Side-chain changes in a minibinder against a Bacteroidota YopX domain protein

The starting design is a 91-residue minibinder that lays the face of a β-sheet against loops and strands of its target, a YopX protein domain-containing protein from Bacteroidota.

Target sequence: MKDKVMYNTMQEHWHQSELVGIDAIVFSDGSMKLIDISANENQEIKNTFGKEYHFSISGTTSLNEIIEKYDNDIWSVCQINDQITIDNLYNFVCGEGEMGNEGFIAKLDIDGKIVWSLYSTTSNPFCKLEYSNGRLRAVSTSNFAVIIDAYGDGITIDNYL

Starting design: SVPFEILGVDGVNIEIQVNQELTEDDLVAIAYDIAELFGLFKENDKAYIDIRDKDGKLIYEVAVKFKEGELRVSIFDIETKEQTKRKVDVN

Binder Asp10, Asn13 and Glu15 gather around target Phe49. Binder Arg52 pairs with target Glu41, and binder Asp50 and Glu61 with target Lys51. Binder Tyr48 rests against target Asn124, Pro125 and Thr141, while several other sheet residues meet the target loop from Glu96 to Asn101. All structures and binding outcomes here are computed, and none has been measured. Each round alters the working design, the best variant so far, and is compared with it.

1. If we introduce R52H, the predicted result is much looser binding. Arg52, on binder strand 3, forms a salt bridge with target Glu41 and a hydrogen bond to the backbone of target Phe49. The variant cannot be placed reliably on the target. Histidine is shorter and mostly uncharged, so it probably cannot stand in for arginine here.

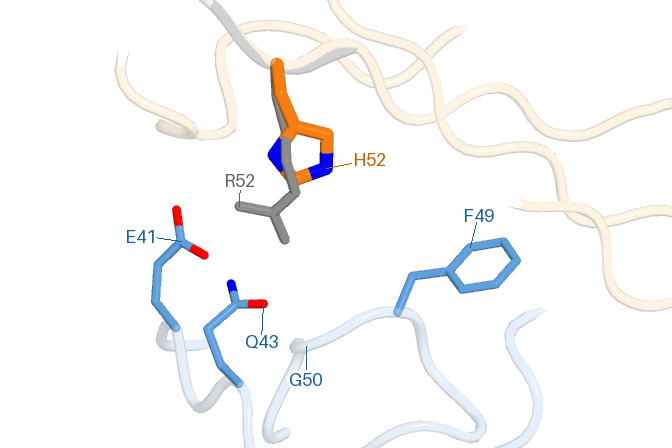
R52H overlaid on the earlier pose, with the old side chain gray, the new one orange, and target Glu41, Gln43, Phe49 and Gly50 blue. In every panel, a dashed line is a polar contact in that particular model; only those that persist from model to model count as bonds in the text.

2. Under N13V, predicted binding to the target is far worse. Asn13, on binder strand 2, lies against target Phe49 and hydrogen-bonds to the backbone of target Thr141. No dependable pose emerges with valine, which might suit an aromatic neighbour but has no polar group to offer that backbone.

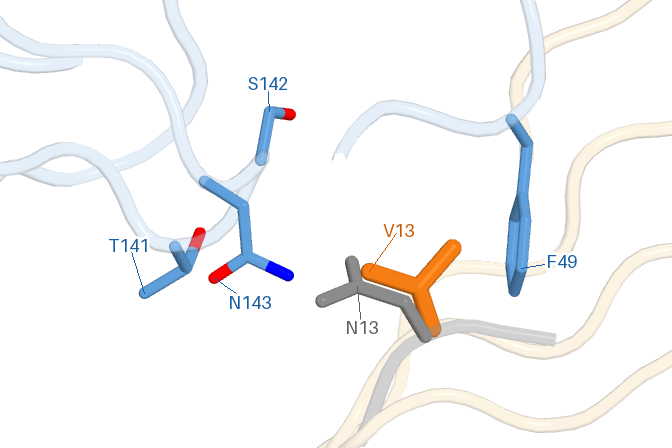
N13V overlaid on the earlier pose, beside target Phe49, Thr141, Ser142 and Asn143.

3. What L58I does to modelled binding is weaken it sharply. Leu58, in a binder loop, leans on target Lys51 while its backbone hydrogen-bonds to target Glu41. Isoleucine is similarly hydrophobic but branches closer to the backbone, which may disturb that fit. The variant's placement is too uncertain to confirm this.

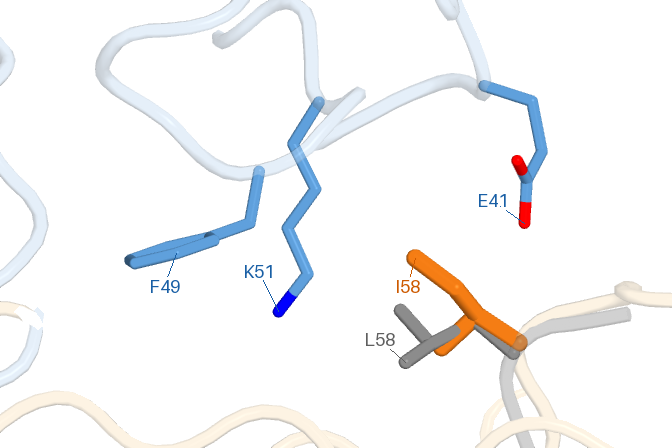
L58I beside target Glu41, Phe49 and Lys51.

4. If we introduce R52Q, we can expect much looser binding. Glutamine can donate hydrogen bonds, but it lacks the charge and reach that binder Arg52 brings to target Glu41, and the complex is not reliably modelled. Together with round 1, this suggests that polarity alone is insufficient here.

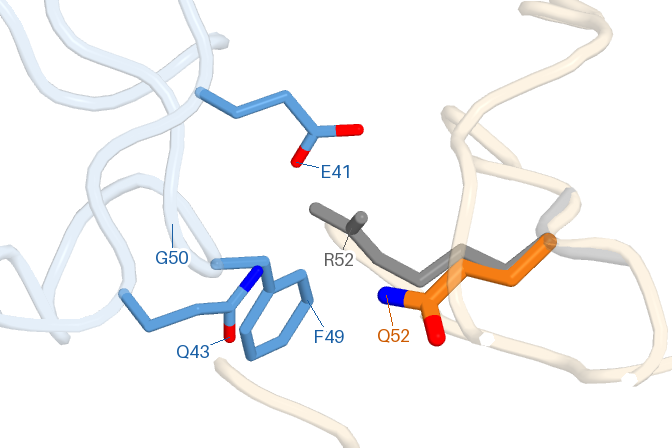
R52Q overlaid on the earlier pose, beside target Glu41, Gln43, Phe49 and Gly50.

5. Under N13I+E15L, computed binding is far worse. Both original binder residues touch target Phe49, yet making them hydrophobic leaves no trustworthy pose. Isoleucine cannot reproduce asparagine's hydrogen bond to the target Thr141 backbone, a plausible cost, although the effects of the two changes cannot be separated.

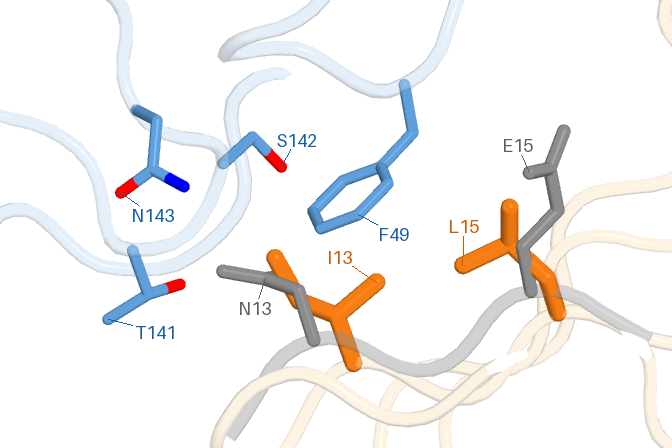
N13I+E15L beside target Phe49, Thr141, Ser142 and Asn143.

6. What L58R+E61R does to predicted binding is weaken it greatly. Binder Leu58 rests on target Lys51, and binder Glu61, on strand 4, forms a salt bridge with that same lysine. Arginines would surround it with like charge. Repulsion is therefore a reasonable inference, but the new contacts are uncertain and neither change is tested alone.

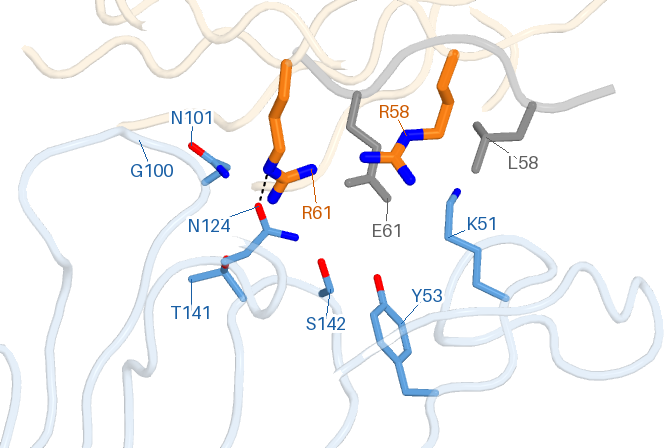
L58R+E61R with target Lys51, Tyr53, Asn124 and other nearby residues.

7. If we introduce S1G+G8A, the model gives much tighter binding. Gly8, on binder strand 1, only grazes target Phe49, whereas alanine sets a methyl group against it. Elsewhere, binder Lys65 gains contact with target Gly100 and a hydrogen bond to the target Gly97 backbone, and binder Arg72 bonds to the target Glu98 backbone. Binder position 1 has no lasting contact before or after, so G8A is the likelier cause, though it is not isolated. Both changes enter the working design.

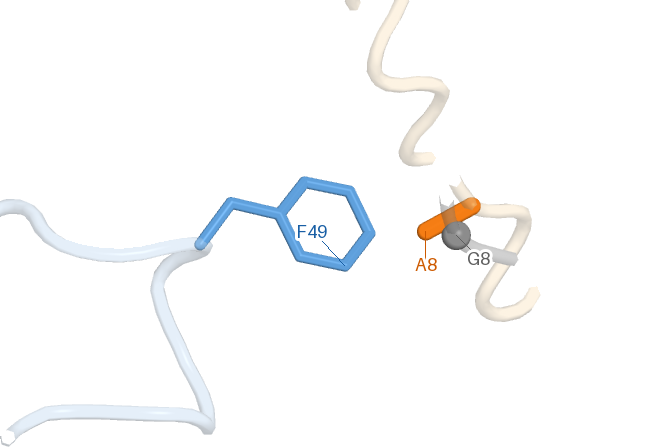
G8A beside target Phe49.

8. Under N13T+Q83A, binding is predicted to be far worse. Binder Thr13 keeps asparagine's contacts with target Phe49 and Thr141. On binder strand 6, Ala83 loses glutamine's hydrogen bond to the target Thr121 backbone and merely brushes target Met99 and Asn101. New hydrogen bonds appear elsewhere, but binder Tyr48 loses its hold on target Gly100 and Asn124, and binder Ala63 on target Asn101. The contacts point toward Q83A without clearing N13T.

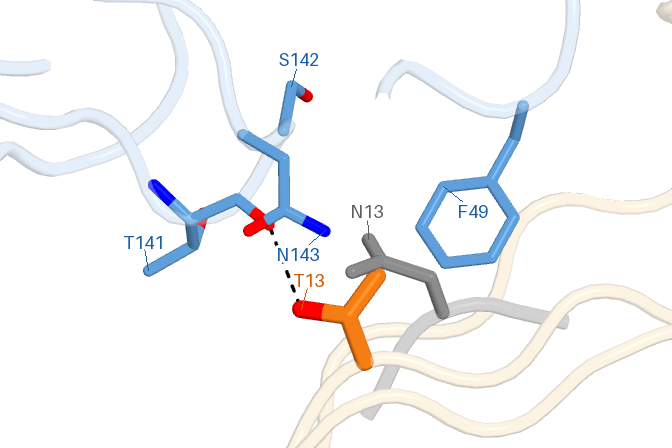
N13T beside target Phe49, Thr141, Ser142 and Asn143.

9. What N13F does to computed binding is weaken it severely. Phenylalanine could in principle stack with target Phe49, but no credible complex results. As with valine and isoleucine at this binder position, the side chain cannot bond to the target Thr141 backbone, and its bulk may add to the cost.

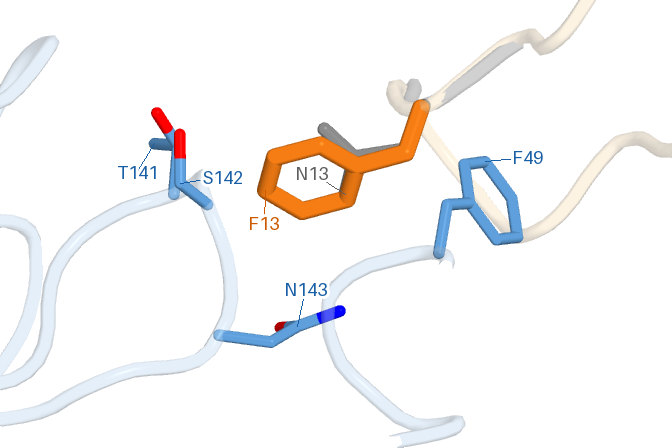
N13F overlaid on the earlier pose, beside target Phe49, Thr141, Ser142 and Asn143.

10. If we introduce N44G, the prediction is much looser binding. Asn44, on binder strand 3, only skims target Gln79, and losing that contact hardly explains the result. However, binder Lys46 also loses its salt bridge with target Glu96, and binder Tyr48 its contacts with target Gly100 and Asn124. Flexible glycine may loosen the strand that carries them.

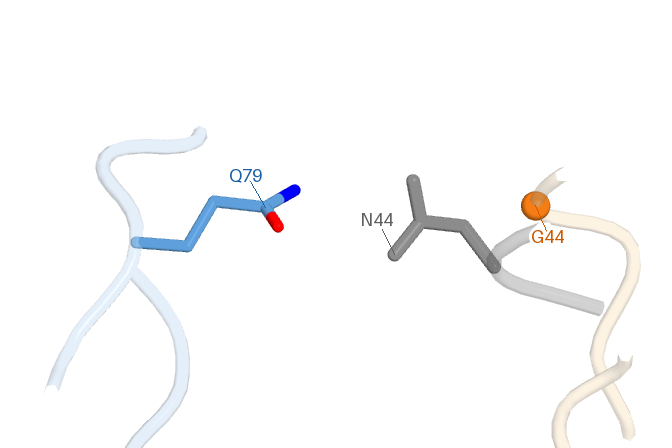
N44G beside target Gln79.

11. Under E61W+K87L, modelled binding is far worse. Binder Glu61 pairs with target Lys51, and binder Lys87, on strand 6, with target Glu98. Hydrophobic replacements can form neither salt bridge, and the variant has no well-defined placement. Lost charge pairing probably matters, but the share of each change is unknown.

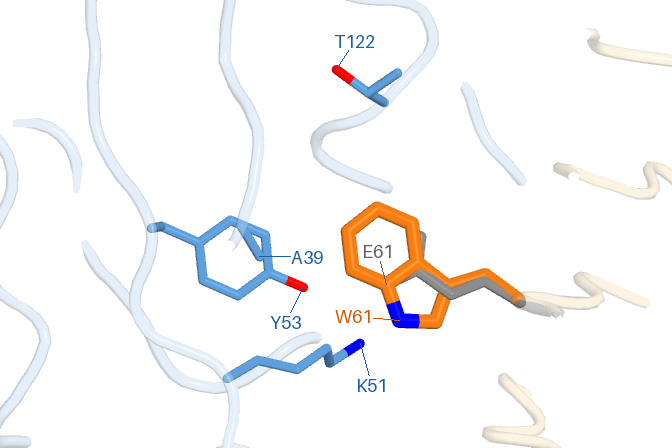
E61W overlaid on the earlier pose, beside target Ala39, Lys51, Tyr53 and Thr122.

12. What S74A does to predicted binding is strengthen it. Ser74, on binder strand 5, both touches and hydrogen-bonds to target Asn101. Alanine keeps the packing without the bond, and binder Asp50 now settles against target Lys51. The hydroxyl may have gained too little from its bond to repay leaving water. S74A joins the working design.

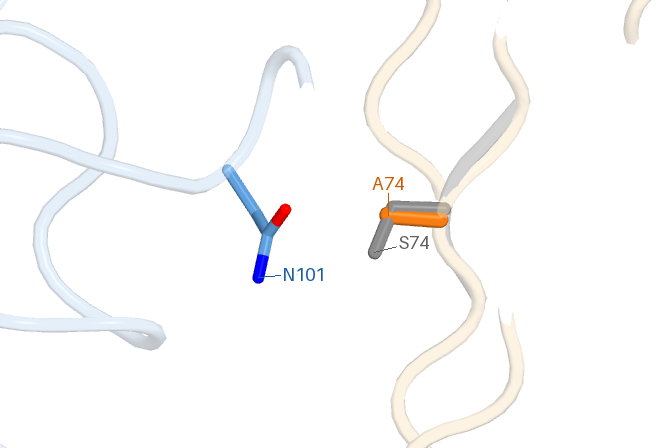
S74A beside target Asn101.

13. If we introduce D10M+R52K, much looser binding is expected. Binder Asp10 lies against target Phe49, and binder Arg52 links target Glu41 with the Phe49 backbone. Lysine keeps the charge but lacks arginine's broad hydrogen-bonding head, while methionine replaces a short acid with a longer nonpolar chain. Either could be responsible, and no reliable pose helps to decide.

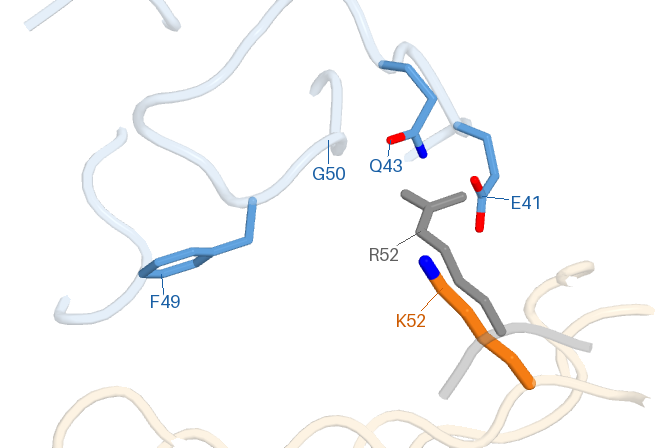
R52K beside target Glu41, Gln43, Phe49 and Gly50.

14. Under D10I, computed binding to the target is far worse. Isoleucine, on binder strand 1, scarcely reaches target Phe49, where aspartate sits closely. The binder shifts, its Ala8 and Glu15 come away from that ring, and its Asn13 loses the bond to target Thr141. A branched hydrophobic residue seems to fit poorly here, unsettling the whole cluster.

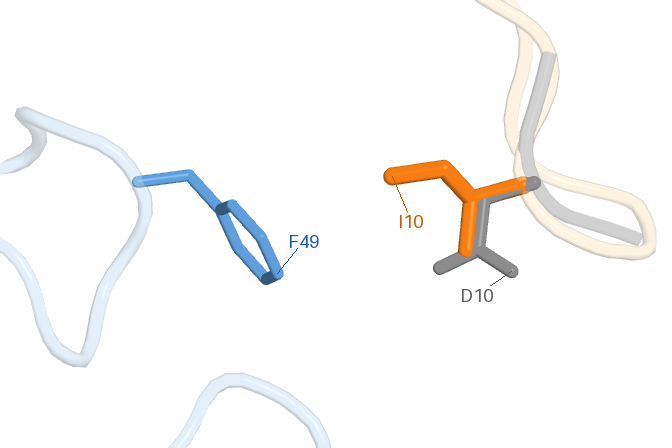
D10I beside target Phe49, with the old binder overlaid on the new pose.

15. What Y48H does to modelled binding is strengthen it. Tyr48, on binder strand 3, touches target Asn124 and Pro125 and hydrogen-bonds to the target Gly100 backbone. Histidine keeps the Asn124 contact and trades the others for packing and a hydrogen bond with target Thr141. The smaller side chain may fit this polar patch more easily. Y48H is carried forward.

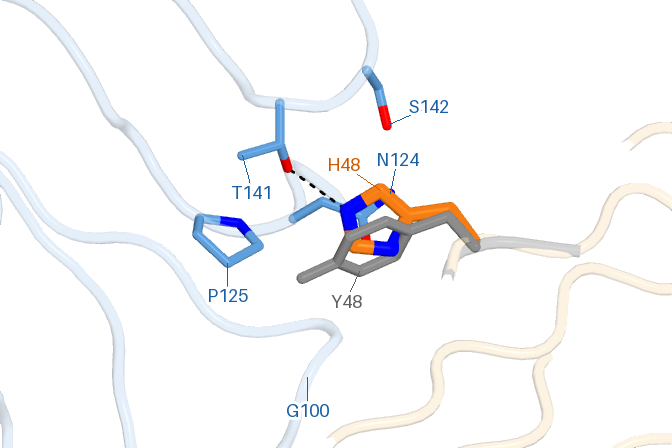
Y48H beside target Gly100, Asn124, Pro125, Thr141 and Ser142.

16. If we introduce H48Q, predicted binding holds about steady. Like histidine, glutamine lies against target Asn124 and Thr141 and bonds to the latter. It adds hydrogen bonds to target Ser142 and the Thr141 backbone, but these bring no clear advantage, perhaps because ordering a flexible side chain has a cost. The working design keeps His48.

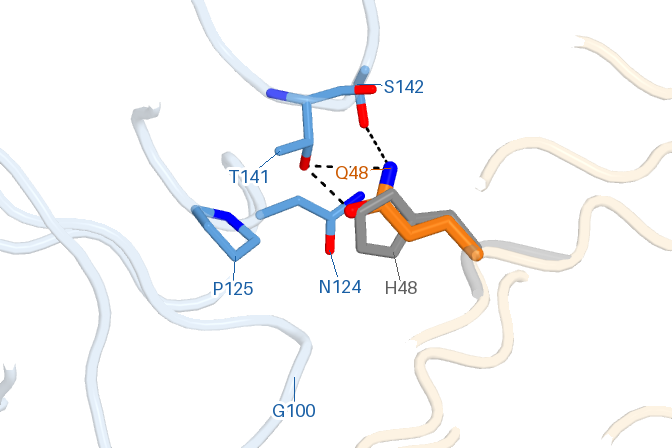
H48Q beside target Gly100, Asn124, Pro125, Thr141 and Ser142.

17. Under H48T, computed binding is essentially unaffected. Threonine gives up histidine's contacts with target Thr141 and only lightly meets target Asn124 and Ser142. Binder Glu61 and Lys65 gain hydrogen bonds to target Asn124 and Gln79, respectively, while binder Leu58 and Lys87 lose their links to target Glu41 and Glu98. These shifts may cancel. The result also suggests that round 15 owes more to removing tyrosine's bulk than to a particular bond. The binder retains His48.

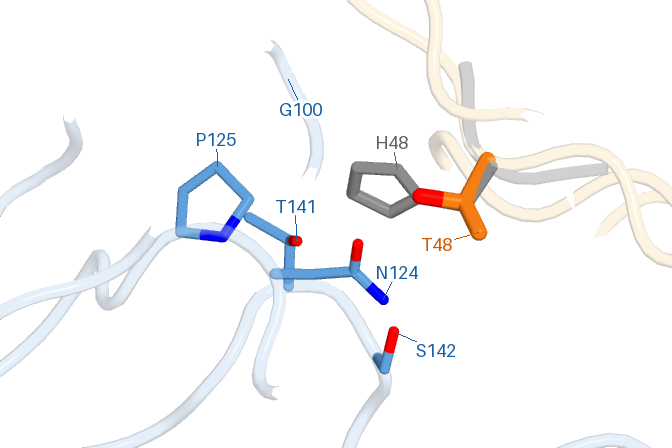
H48T beside target Gly100, Asn124, Pro125, Thr141 and Ser142.

18. What I59T does to predicted binding is leave it much as it is. Neither residue makes a persistent target contact from this position on binder strand 4, and both have the β-branched shape that suits a strand. The change is not adopted.

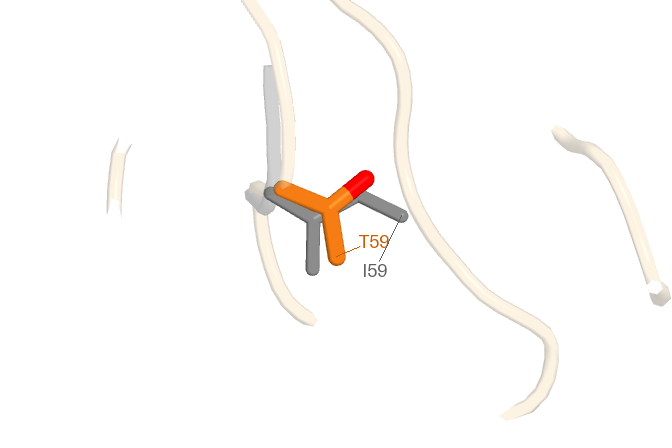
I59T, with no target residue close enough to be drawn.

The best design overall carries S1G+G8A+Y48H+S74A. It is predicted to bind far better than the starting design, and its interface is modelled with confidence.

Final design: GVPFEILAVDGVNIEIQVNQELTEDDLVAIAYDIAELFGLFKENDKAHIDIRDKDGKLIYEVAVKFKEGELRVAIFDIETKEQTKRKVDVN

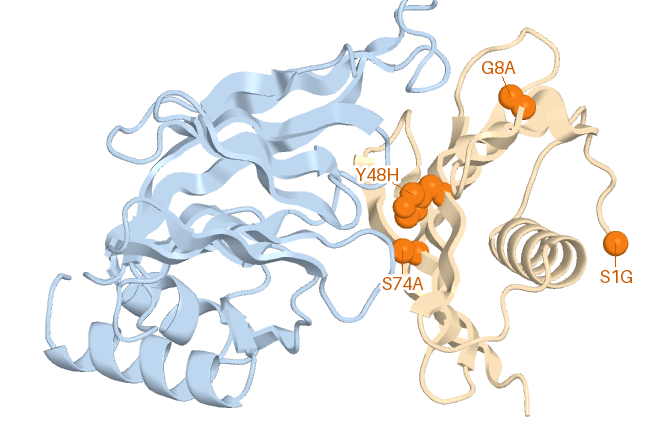
The whole final complex, with the target pale blue, the binder pale orange and the side chains that differ from the start as orange spheres.

Against this target, the predictions favor a sheet that surrounds target Phe49 with binder Ala8, Asp10, Asn13 and Glu15. A methyl group appears useful at binder position 8, but positions 10 and 13 are best kept short and polar, able to bond to target Asn143 and the Thr141 backbone. The predictions also favor complementary charges: binder Arg52 for target Glu41, acids at binder positions 50 and 61 for target Lys51, and lysines at binder positions 46, 65 and 87 for target Glu96 and Glu98. Of these charged positions, only Arg52 is tested by single changes.

Elsewhere on the binder, the favored residues are leucine at 58, alanine at 74, probably glutamine at 83, and a polar residue smaller than tyrosine at 48, where histidine, glutamine and threonine fare alike. The predictions argue against hydrophobic residues at binder positions 10 and 13, shorter neutral residues at 52, glycine at 44, isoleucine at 58, and added positive charge beside target Lys51.